# Substitutions in a minibinder against a Thermoproteus TFIIB-type domain-containing protein

A tryptophan on a helix marks this site on the target, a TFIIB-type domain-containing protein from Thermoproteus. The site also takes in strands, loops and an arginine-rich helix.

Target: MVCPKCGSRDVRISPSGKYVCNSCGYSWQMPMADLGWARRIFNIEKLYEEFKDVRPIDCARMKGEMVKRGASEGDAAKIVRRIARRAIRMTNDKNEREALAAIIDGC

Starting binder, 83 residues: QRQRQRQRNSPAGRRARRLMRANNMIQRNFMQFVAQLPGLSDARKTSLLLSFQDRMDELELNGSEAQQEALFEEEVARLQAAA

The predicted pose of the binder on its target:
């Protein structure tokens, strides 16, 4: 990786998703990688919408789906808990919030 | 309902939303970075992403946006140095 402005190899990646040249200060957008492998596991918004359509929301069913998509048993639990932590902030439904809290605490 | 609305509009509620938005952005950018790392299996990349996500989620609750940004920079530098 080299800076397109000055040719330096001293390039960092900022939290905003840009390359930044430490030698001259030039910045440019990091290219979008093909995330096909990750989409099955880490597109949280899409996964949450898919799980909302399949009721009831519970740990075992959600973990089973993540294992089918290629996650290990341990990673599946982590992914499901992460989905639940995000989703509980987006719903006011008391029953949904209770199910999500149980996932956060016990999955 | 009024209690939840007051909490959302409080300084603590506004801070929590800012930390959540930063967490989402930084984790998405970290995923883009890890996807481009050479010589790692999908399973290895998955474990790296999950480990980073756990630490970012902790900072969203108990840390600061500056700590979230520092974690990103430290992990990127560490993974680049190991490559």
């Amino acid at each position: 990786m080299v800076c397109p402005k000055c040719g330096s190899r001293d390039v960092r990646i900022s939290p905003s998703g840009k390359y930044v040249c430490n030698s001259c200060g030039y910045s440019w957008q990091m290219p979008m990688a093909d995330l096909g492998w990750a989409r099955r596991i880490f597109n949280i918004e899409k996964l949450y919408e898919e799980f909302k359509d399949v009721r009831p929301i519970d740990c075992a069913r959600m973990k089973g789906e993540m294992v089918k998509r290629g996650a290990s048993e341990g990673d599946a639990a982590k992914i499901v808990r992460r989905i639940a932590r995000r989703a509980i902030r987006m719903t006011n439904d008391k029953n949904e919030r209770e199910a999500l809290a149980a996932i956060i605490d016990g999955c | 309902q009024r209690q939840r609305q007051r909490q959302r509009n409080s300084p603590a509620g506004r801070r929590a939303r800012r930390l959540m938005r930063a967490n989402n952005m930084i984790q998405r950018n970290f995923m883009q970075f890890v996807a481009q790392l050479p010589g790692l299996s999908d399973a290895r990349k998955t474990s790296l992403l999950l480990s980073f996500q756990d630490r970012m989620d902790e900072l969203e609750l108990n840390g600061s946006e500056a700590q979230q940004e520092a974690l990103f920079e430290e992990e990127v530098a560490r993974l680049q140095a190991a490559a």

Nothing here is measured: structures and binding outcomes alike come from a model. Each variant is built on and compared with the template, the best design so far.

## D57W and F72I

What follows from tryptophan in binder helix 3 and isoleucine in helix 4?

Result: Predicted binding is greatly reduced. In the template, Asp57 forms salt bridges with target Arg82 and Arg85, while Phe72 rests against target Ile13, Ser14 and Pro15. The variant cannot be placed reliably, so blaming the lost charge or ring is an inference.

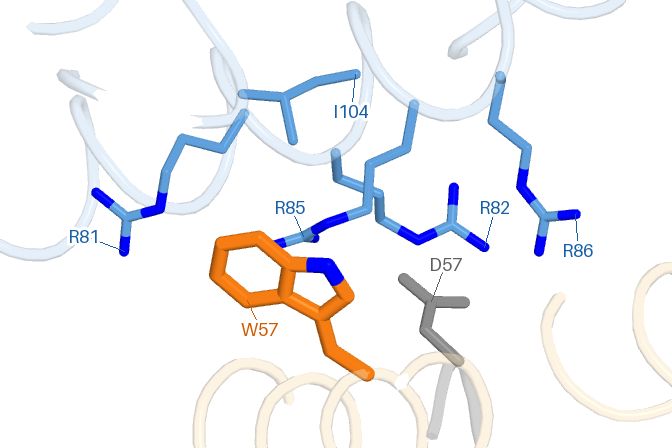
D57W overlaid on the template's pose, with the old side chain gray, the new orange, and target residues including Arg82 and Arg85 blue. Each close-up shows one of several predicted models, with close polar atoms joined by dashes; the text follows the consensus of the predictions, so the two can differ.

## L50P and E60K

How does helix 3 take a proline and a charge reversal?

Result: The variant is predicted to bind more weakly. Leu50 touches target Phe42, Asp75, Lys78 and Ile79; proline keeps only Phe42 and may distort the helix. Lys60 loses the glutamate's salt bridge to target Arg89, so either substitution could contribute.

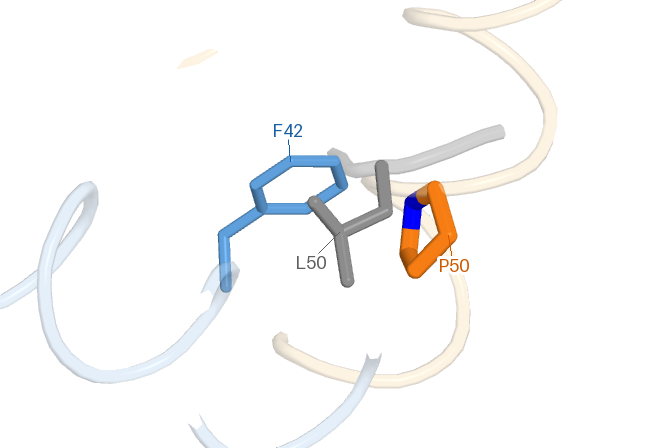
L50P beside target Phe42, with the old binder overlaid on the new pose.

## Q32V and A77R

Do valine in helix 2 and arginine in helix 4 matter?

Result: Predicted binding is essentially unchanged, and the template stays. Gln32 lies against target Met30 and Met32 and hydrogen-bonds to the Ala33 backbone, whereas valine only grazes that loop. Position 77 has no lasting contact either way. The contacts do not explain this tolerance.

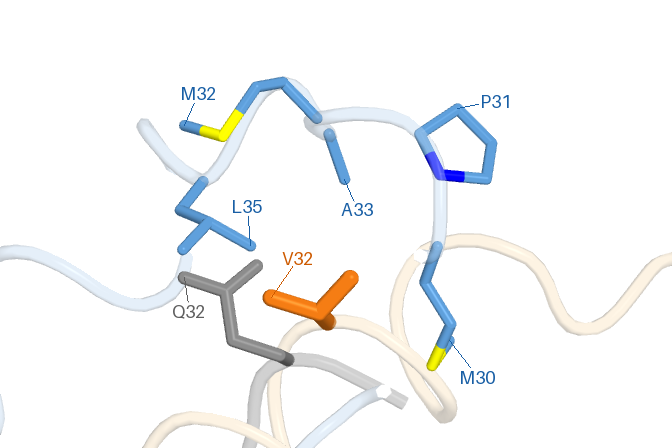
Q32V with target Met30, Met32 and Ala33.

## A35Y and F72L

What happens with tyrosine in helix 2 and leucine in helix 4?

Result: By the model, binding is much less likely, and no dependable pose emerges. Ala35 skims target Ala33, Leu35 and Trp37, where tyrosine may not fit. Leucine may also be a poor replacement for Phe72's flat ring against target residues 13 to 15.

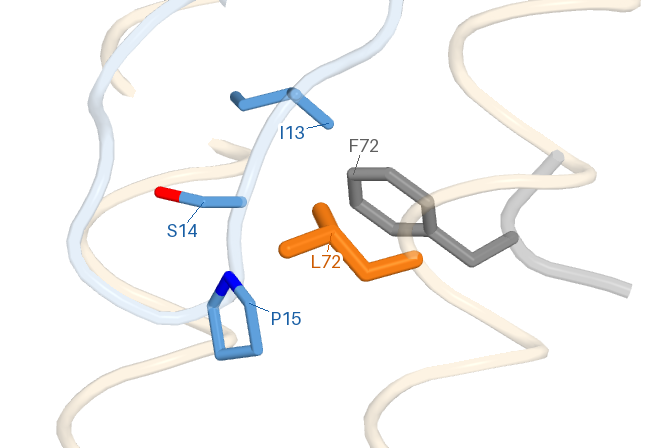
F72L with target Ile13, Ser14 and Pro15.

## M31V and V76W

How does a smaller side chain in helix 2 combine with a larger one in helix 4?

Result: Predicted binding stays about level, and neither substitution is kept. Val31 retains methionine's contact with target Leu35 but loses Phe42. Trp76 keeps valine's contact with target Ile13 and adds Tyr19. Gain and loss may cancel, or both may be minor.

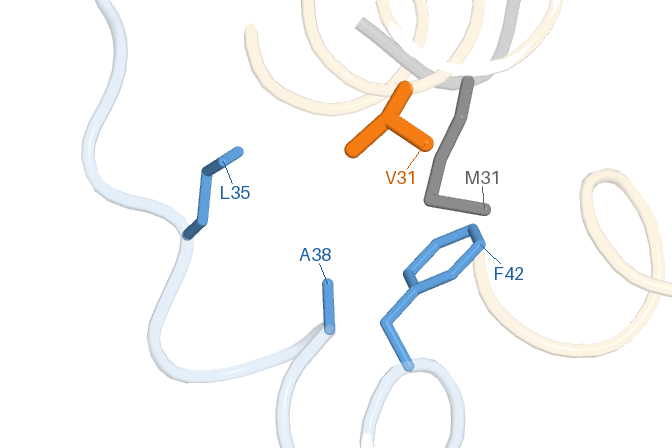
M31V with target Leu35, Ala38 and Phe42.

## T46I and Q68M

What do isoleucine in helix 3 and methionine in helix 4 do?

Result: The variant is predicted to bind far more tightly and becomes the template. Thr46 touches only target Phe42, while Ile46 nestles among target Trp37, Ile41, Gly70 and Ala71, a nonpolar patch that plausibly prefers hydrocarbon to a hydroxyl. Binder Asp54 also gains salt bridges to target Lys78 and Arg82, although binder Asn24 and Gln27 lose hydrogen bonds. Position 68 has no stable contact before or after, making T46I the likelier cause, though it is not tested alone.

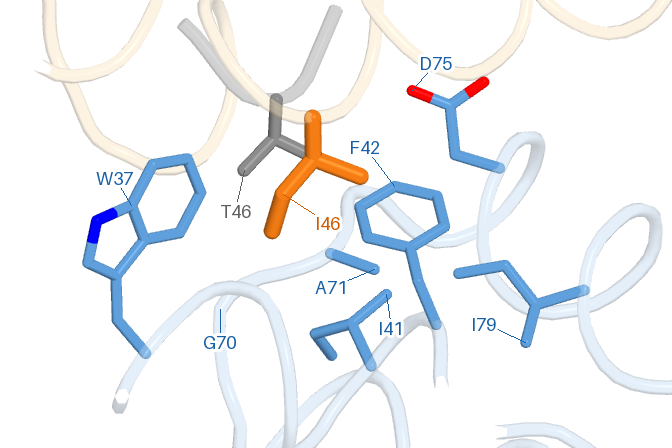
T46I with target Trp37, Ile41, Phe42, Gly70 and Ala71.

## D54Q and E69N

What if two acids, in helices 3 and 4, become amides?

Result: Predicted binding falls sharply. Gln54 gives up the aspartate's salt bridges to target Lys78 and Arg82, while Asn69 still touches target Pro15, as glutamate does. This points toward position 54, where a neutral amide cannot form ion pairs.

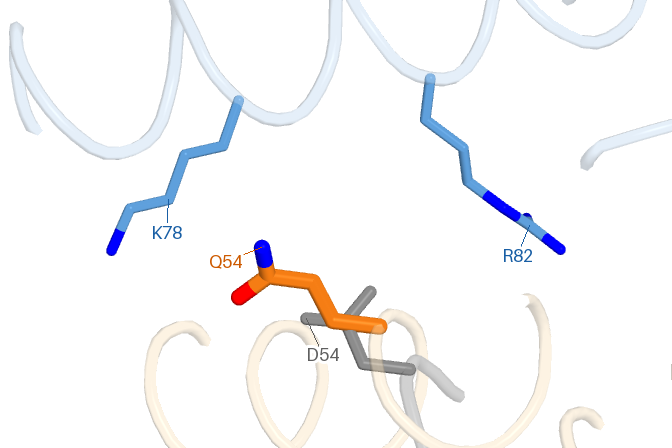
D54Q with target Lys78 and Arg82.

## L50T and D57A

How does helix 3 fare with threonine and alanine?

Result: Much weaker binding is predicted. Thr50 keeps target Asp75 and Lys78 but loses leucine's hydrophobic partners, Phe42 and Ile79. Ala57 cannot replace the aspartate's salt bridge to target Arg82. Both nonpolar packing and charge pairing appear to suffer.

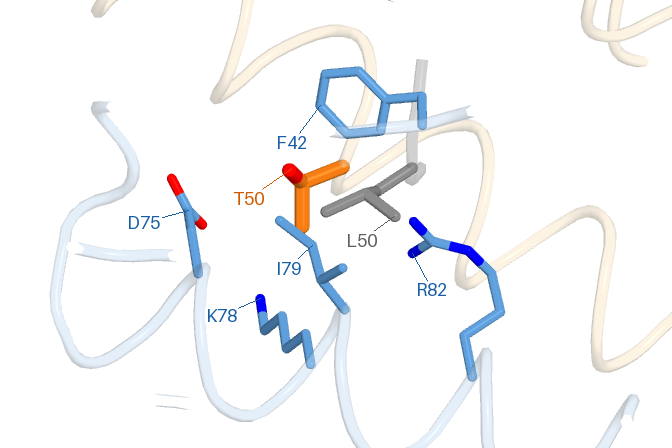
L50T with target Phe42, Asp75, Lys78 and Ile79.

## I26Y and F33L

What comes of adding one aromatic ring to helix 2 and removing another?

Result: The model makes this variant far less likely to bind. Position 26 still meets target Pro15, and Leu33 keeps target Ile13 while adding Met30. These contacts do not explain the drop, but binder Met25 and Asn29 both lose hold of target Ser16, suggesting a disturbed fit.

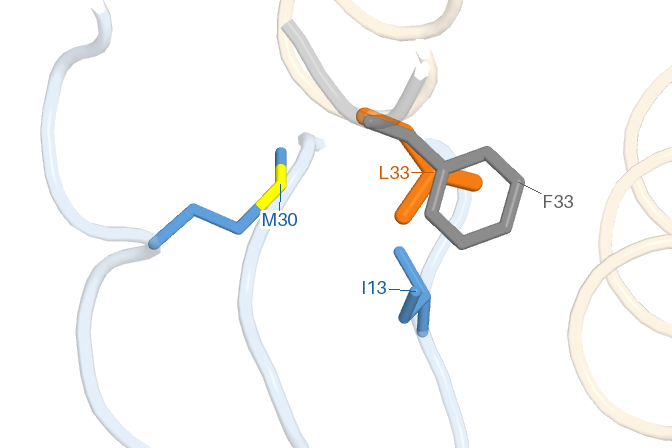
F33L with target Ile13 and Met30.

## Q32E and F33I

How do glutamate and isoleucine do as neighbors in helix 2?

Result: Predicted binding is strongly reduced. Glu32 lacks glutamine's amide donor and loses the hydrogen bond to target Ala33. Ile33 keeps target Ile13 and adds Met30, but its branching suits helices less well. Farther away, binder Asp54 loses both salt bridges. Since valine is tolerated at 32 in the starting design, the missing hydrogen bond is probably not the whole cause.

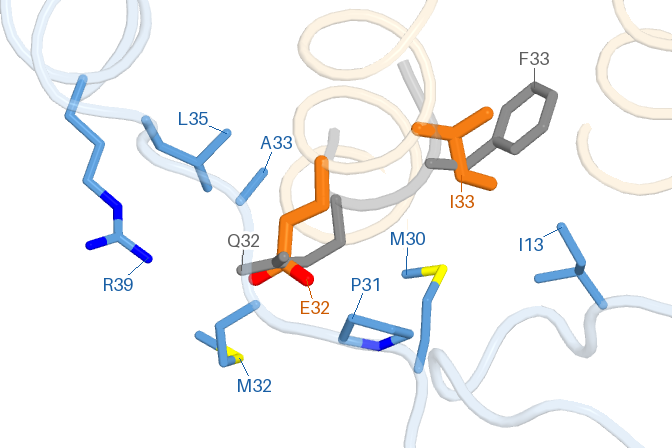
Q32E and F33I with target Ile13, Met30, Met32 and Ala33.

## A43L and D54E

What is the effect of lengthening two side chains in helix 3?

Result: The variant is predicted to bind much more weakly. Ala43 brushes target Gly70 and Asp75, whereas leucine finds no regular partner. Glu54 keeps the charge yet loses the bridges to target Lys78 and Arg82, and the binder shifts. Length may matter alongside charge, or Leu43 may displace the helix.

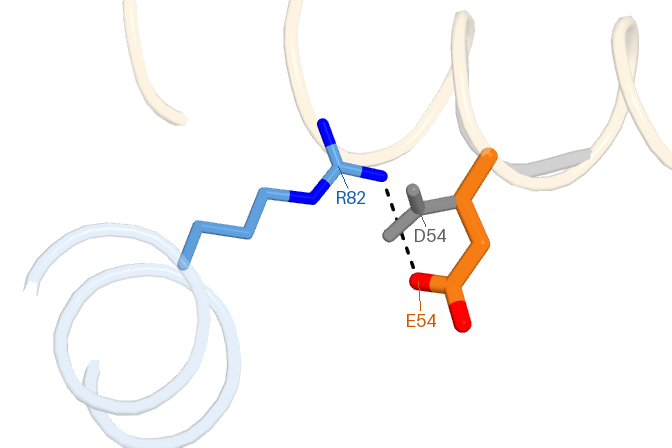
D54E with target Arg82, the old binder overlaid on the new pose.

## D42T and V76A

What about threonine in helix 3 with alanine in helix 4?

Result: Predicted binding is improved, and this variant becomes the template. Asp42 only skims target Trp37 and Gly70; threonine settles against Trp37, perhaps because an uncharged, methyl-bearing side chain suits the ring. Ala76 largely withdraws from target Ile13, while binder Gln80 gains a hydrogen bond to the backbone of target Val11. Either substitution could be responsible.

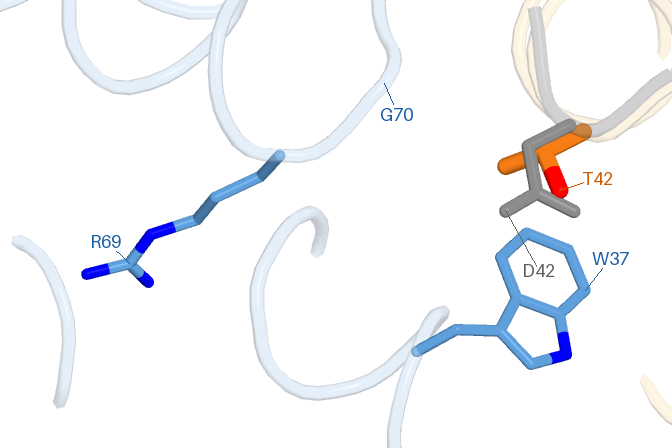
D42T with target Trp37, Arg69 and Gly70.

## Q32Y and D54Y

How does the interface respond to tyrosines in helices 2 and 3?

Result: Binding becomes far less likely, by the model. Tyr32 still lies along target Met30, Met32 and Leu35 but loses the hydrogen bond to Ala33. Tyr54 forfeits both salt bridges. The binder moves, perhaps to accommodate the rings, and its Ile46 leaves target Gly70 and Ala71.

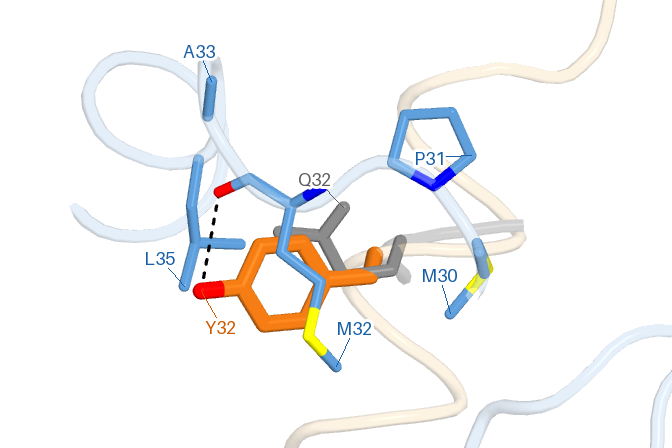
Q32Y with target Met30, Met32, Ala33 and Leu35.

## Q32V and I46E

What happens when valine in helix 2 accompanies glutamate in helix 3?

Result: Predicted binding is reduced. Glu46 keeps target Trp37 and Ile41 and adds Phe42 and a salt bridge to Arg40, but loses Gly70 and Ala71. Val32 loses target Met32 and Ala33. Given the earlier tolerance of Q32V, a charge in the nonpolar patch is the likelier cost.

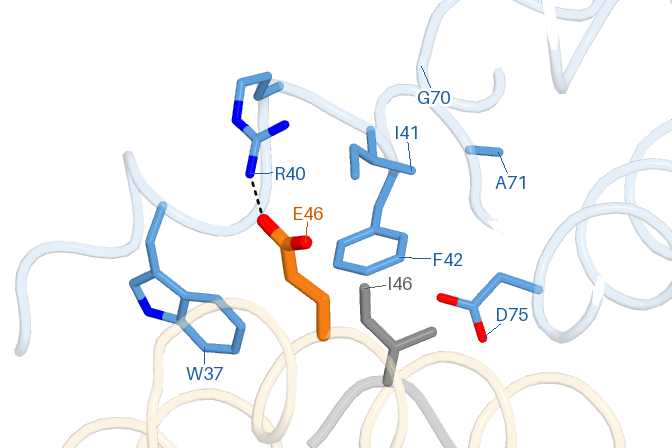
I46E with target Trp37, Arg40, Ile41 and Phe42.

## N29F and F33R

How do phenylalanine and arginine perform in helix 2?

Result: Predicted binding drops steeply. In the template, Asn29 hydrogen-bonds to the backbone of target Pro15 and Ser16, and Phe33 touches target Ile13. A phenyl ring cannot make those bonds, and arginine would bring charge to a hydrophobic contact. With no trustworthy pose, both explanations remain tentative.

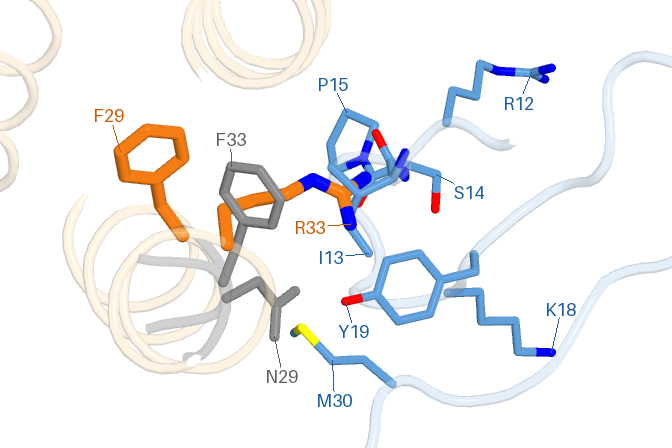
N29F and F33R overlaid on the template's pose, with target Ile13, Pro15 and Tyr19.

## A43V and I46V

What do two valines do in helix 3?

Result: Far weaker binding is expected. Val43 trades alanine's glancing contacts for target Arg69. Val46 touches target Ile79 in place of all four of isoleucine's partners, and binder Thr42 loses target Trp37. Valine may be too short at 46, though added bulk at 43 could also unseat the helix.

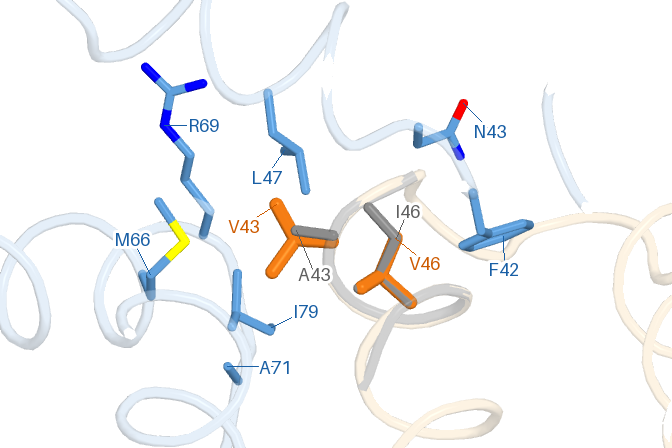
A43V and I46V with target Arg69, Ala71 and Ile79, the old binder overlaid on the new pose.

## A43Q and F72S

What follows from polar side chains at these positions in helices 3 and 4?

Result: Predicted binding is greatly reduced. Neither new residue holds a target contact, so Phe72's packing against target Ile13, Ser14 and Pro15 disappears. The pose changes, and binder Gln32 loses its hydrogen bond to target Ala33. The missing ring and the larger residue at 43 are both plausible causes.

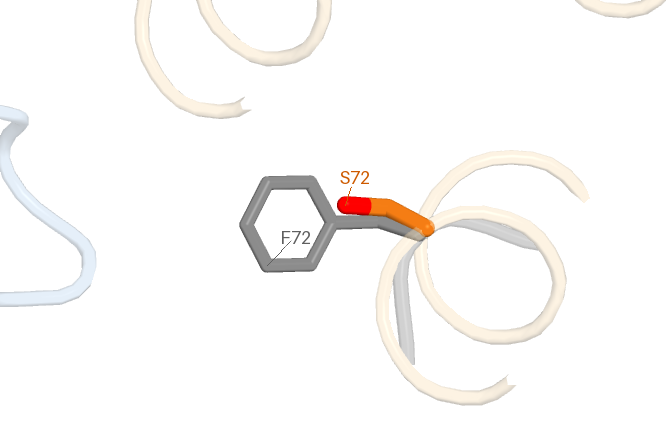
F72S, with the old binder overlaid on the new pose and no target residue near enough to draw.

## The final design and what the target wants

The best design carries D42T, T46I, Q68M and V76A. It is predicted to bind far more tightly than the start, with a confidently modelled interface.

Final binder: QRQRQRQRNSPAGRRARRLMRANNMIQRNFMQFVAQLPGLSTARKISLLLSFQDRMDELELNGSEAQMEALFEEEAARLQAAA

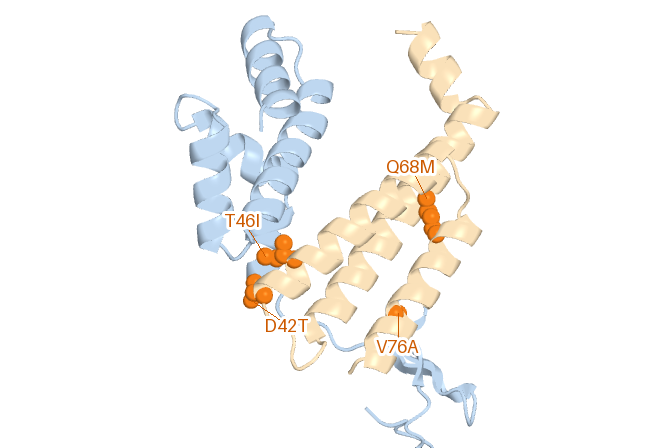
The final complex, with the target pale blue, the binder pale orange and the substituted side chains as orange spheres.

In binder helix 3, the predictions favor isoleucine at 46 and threonine at 42 against target Trp37, and leucine at 50 against target Phe42 and Ile79. Aspartates at 54 and 57 complement the target's basic patch at Lys78 and Arg82. Along the target's strands and loops, the favored binder residues are phenylalanines at 33 and 72 for packing, with Asn29 and, less strictly, Gln32 for hydrogen bonds to the backbone. Binder position 76 accepts small or large side chains.

The predictions argue against enlarging binder Ala43, shortening or charging Ile46, putting proline or threonine at 50, removing either phenylalanine ring, or replacing Asp54, even with glutamate. Because every variant pairs two substitutions, each single-position preference remains an inference.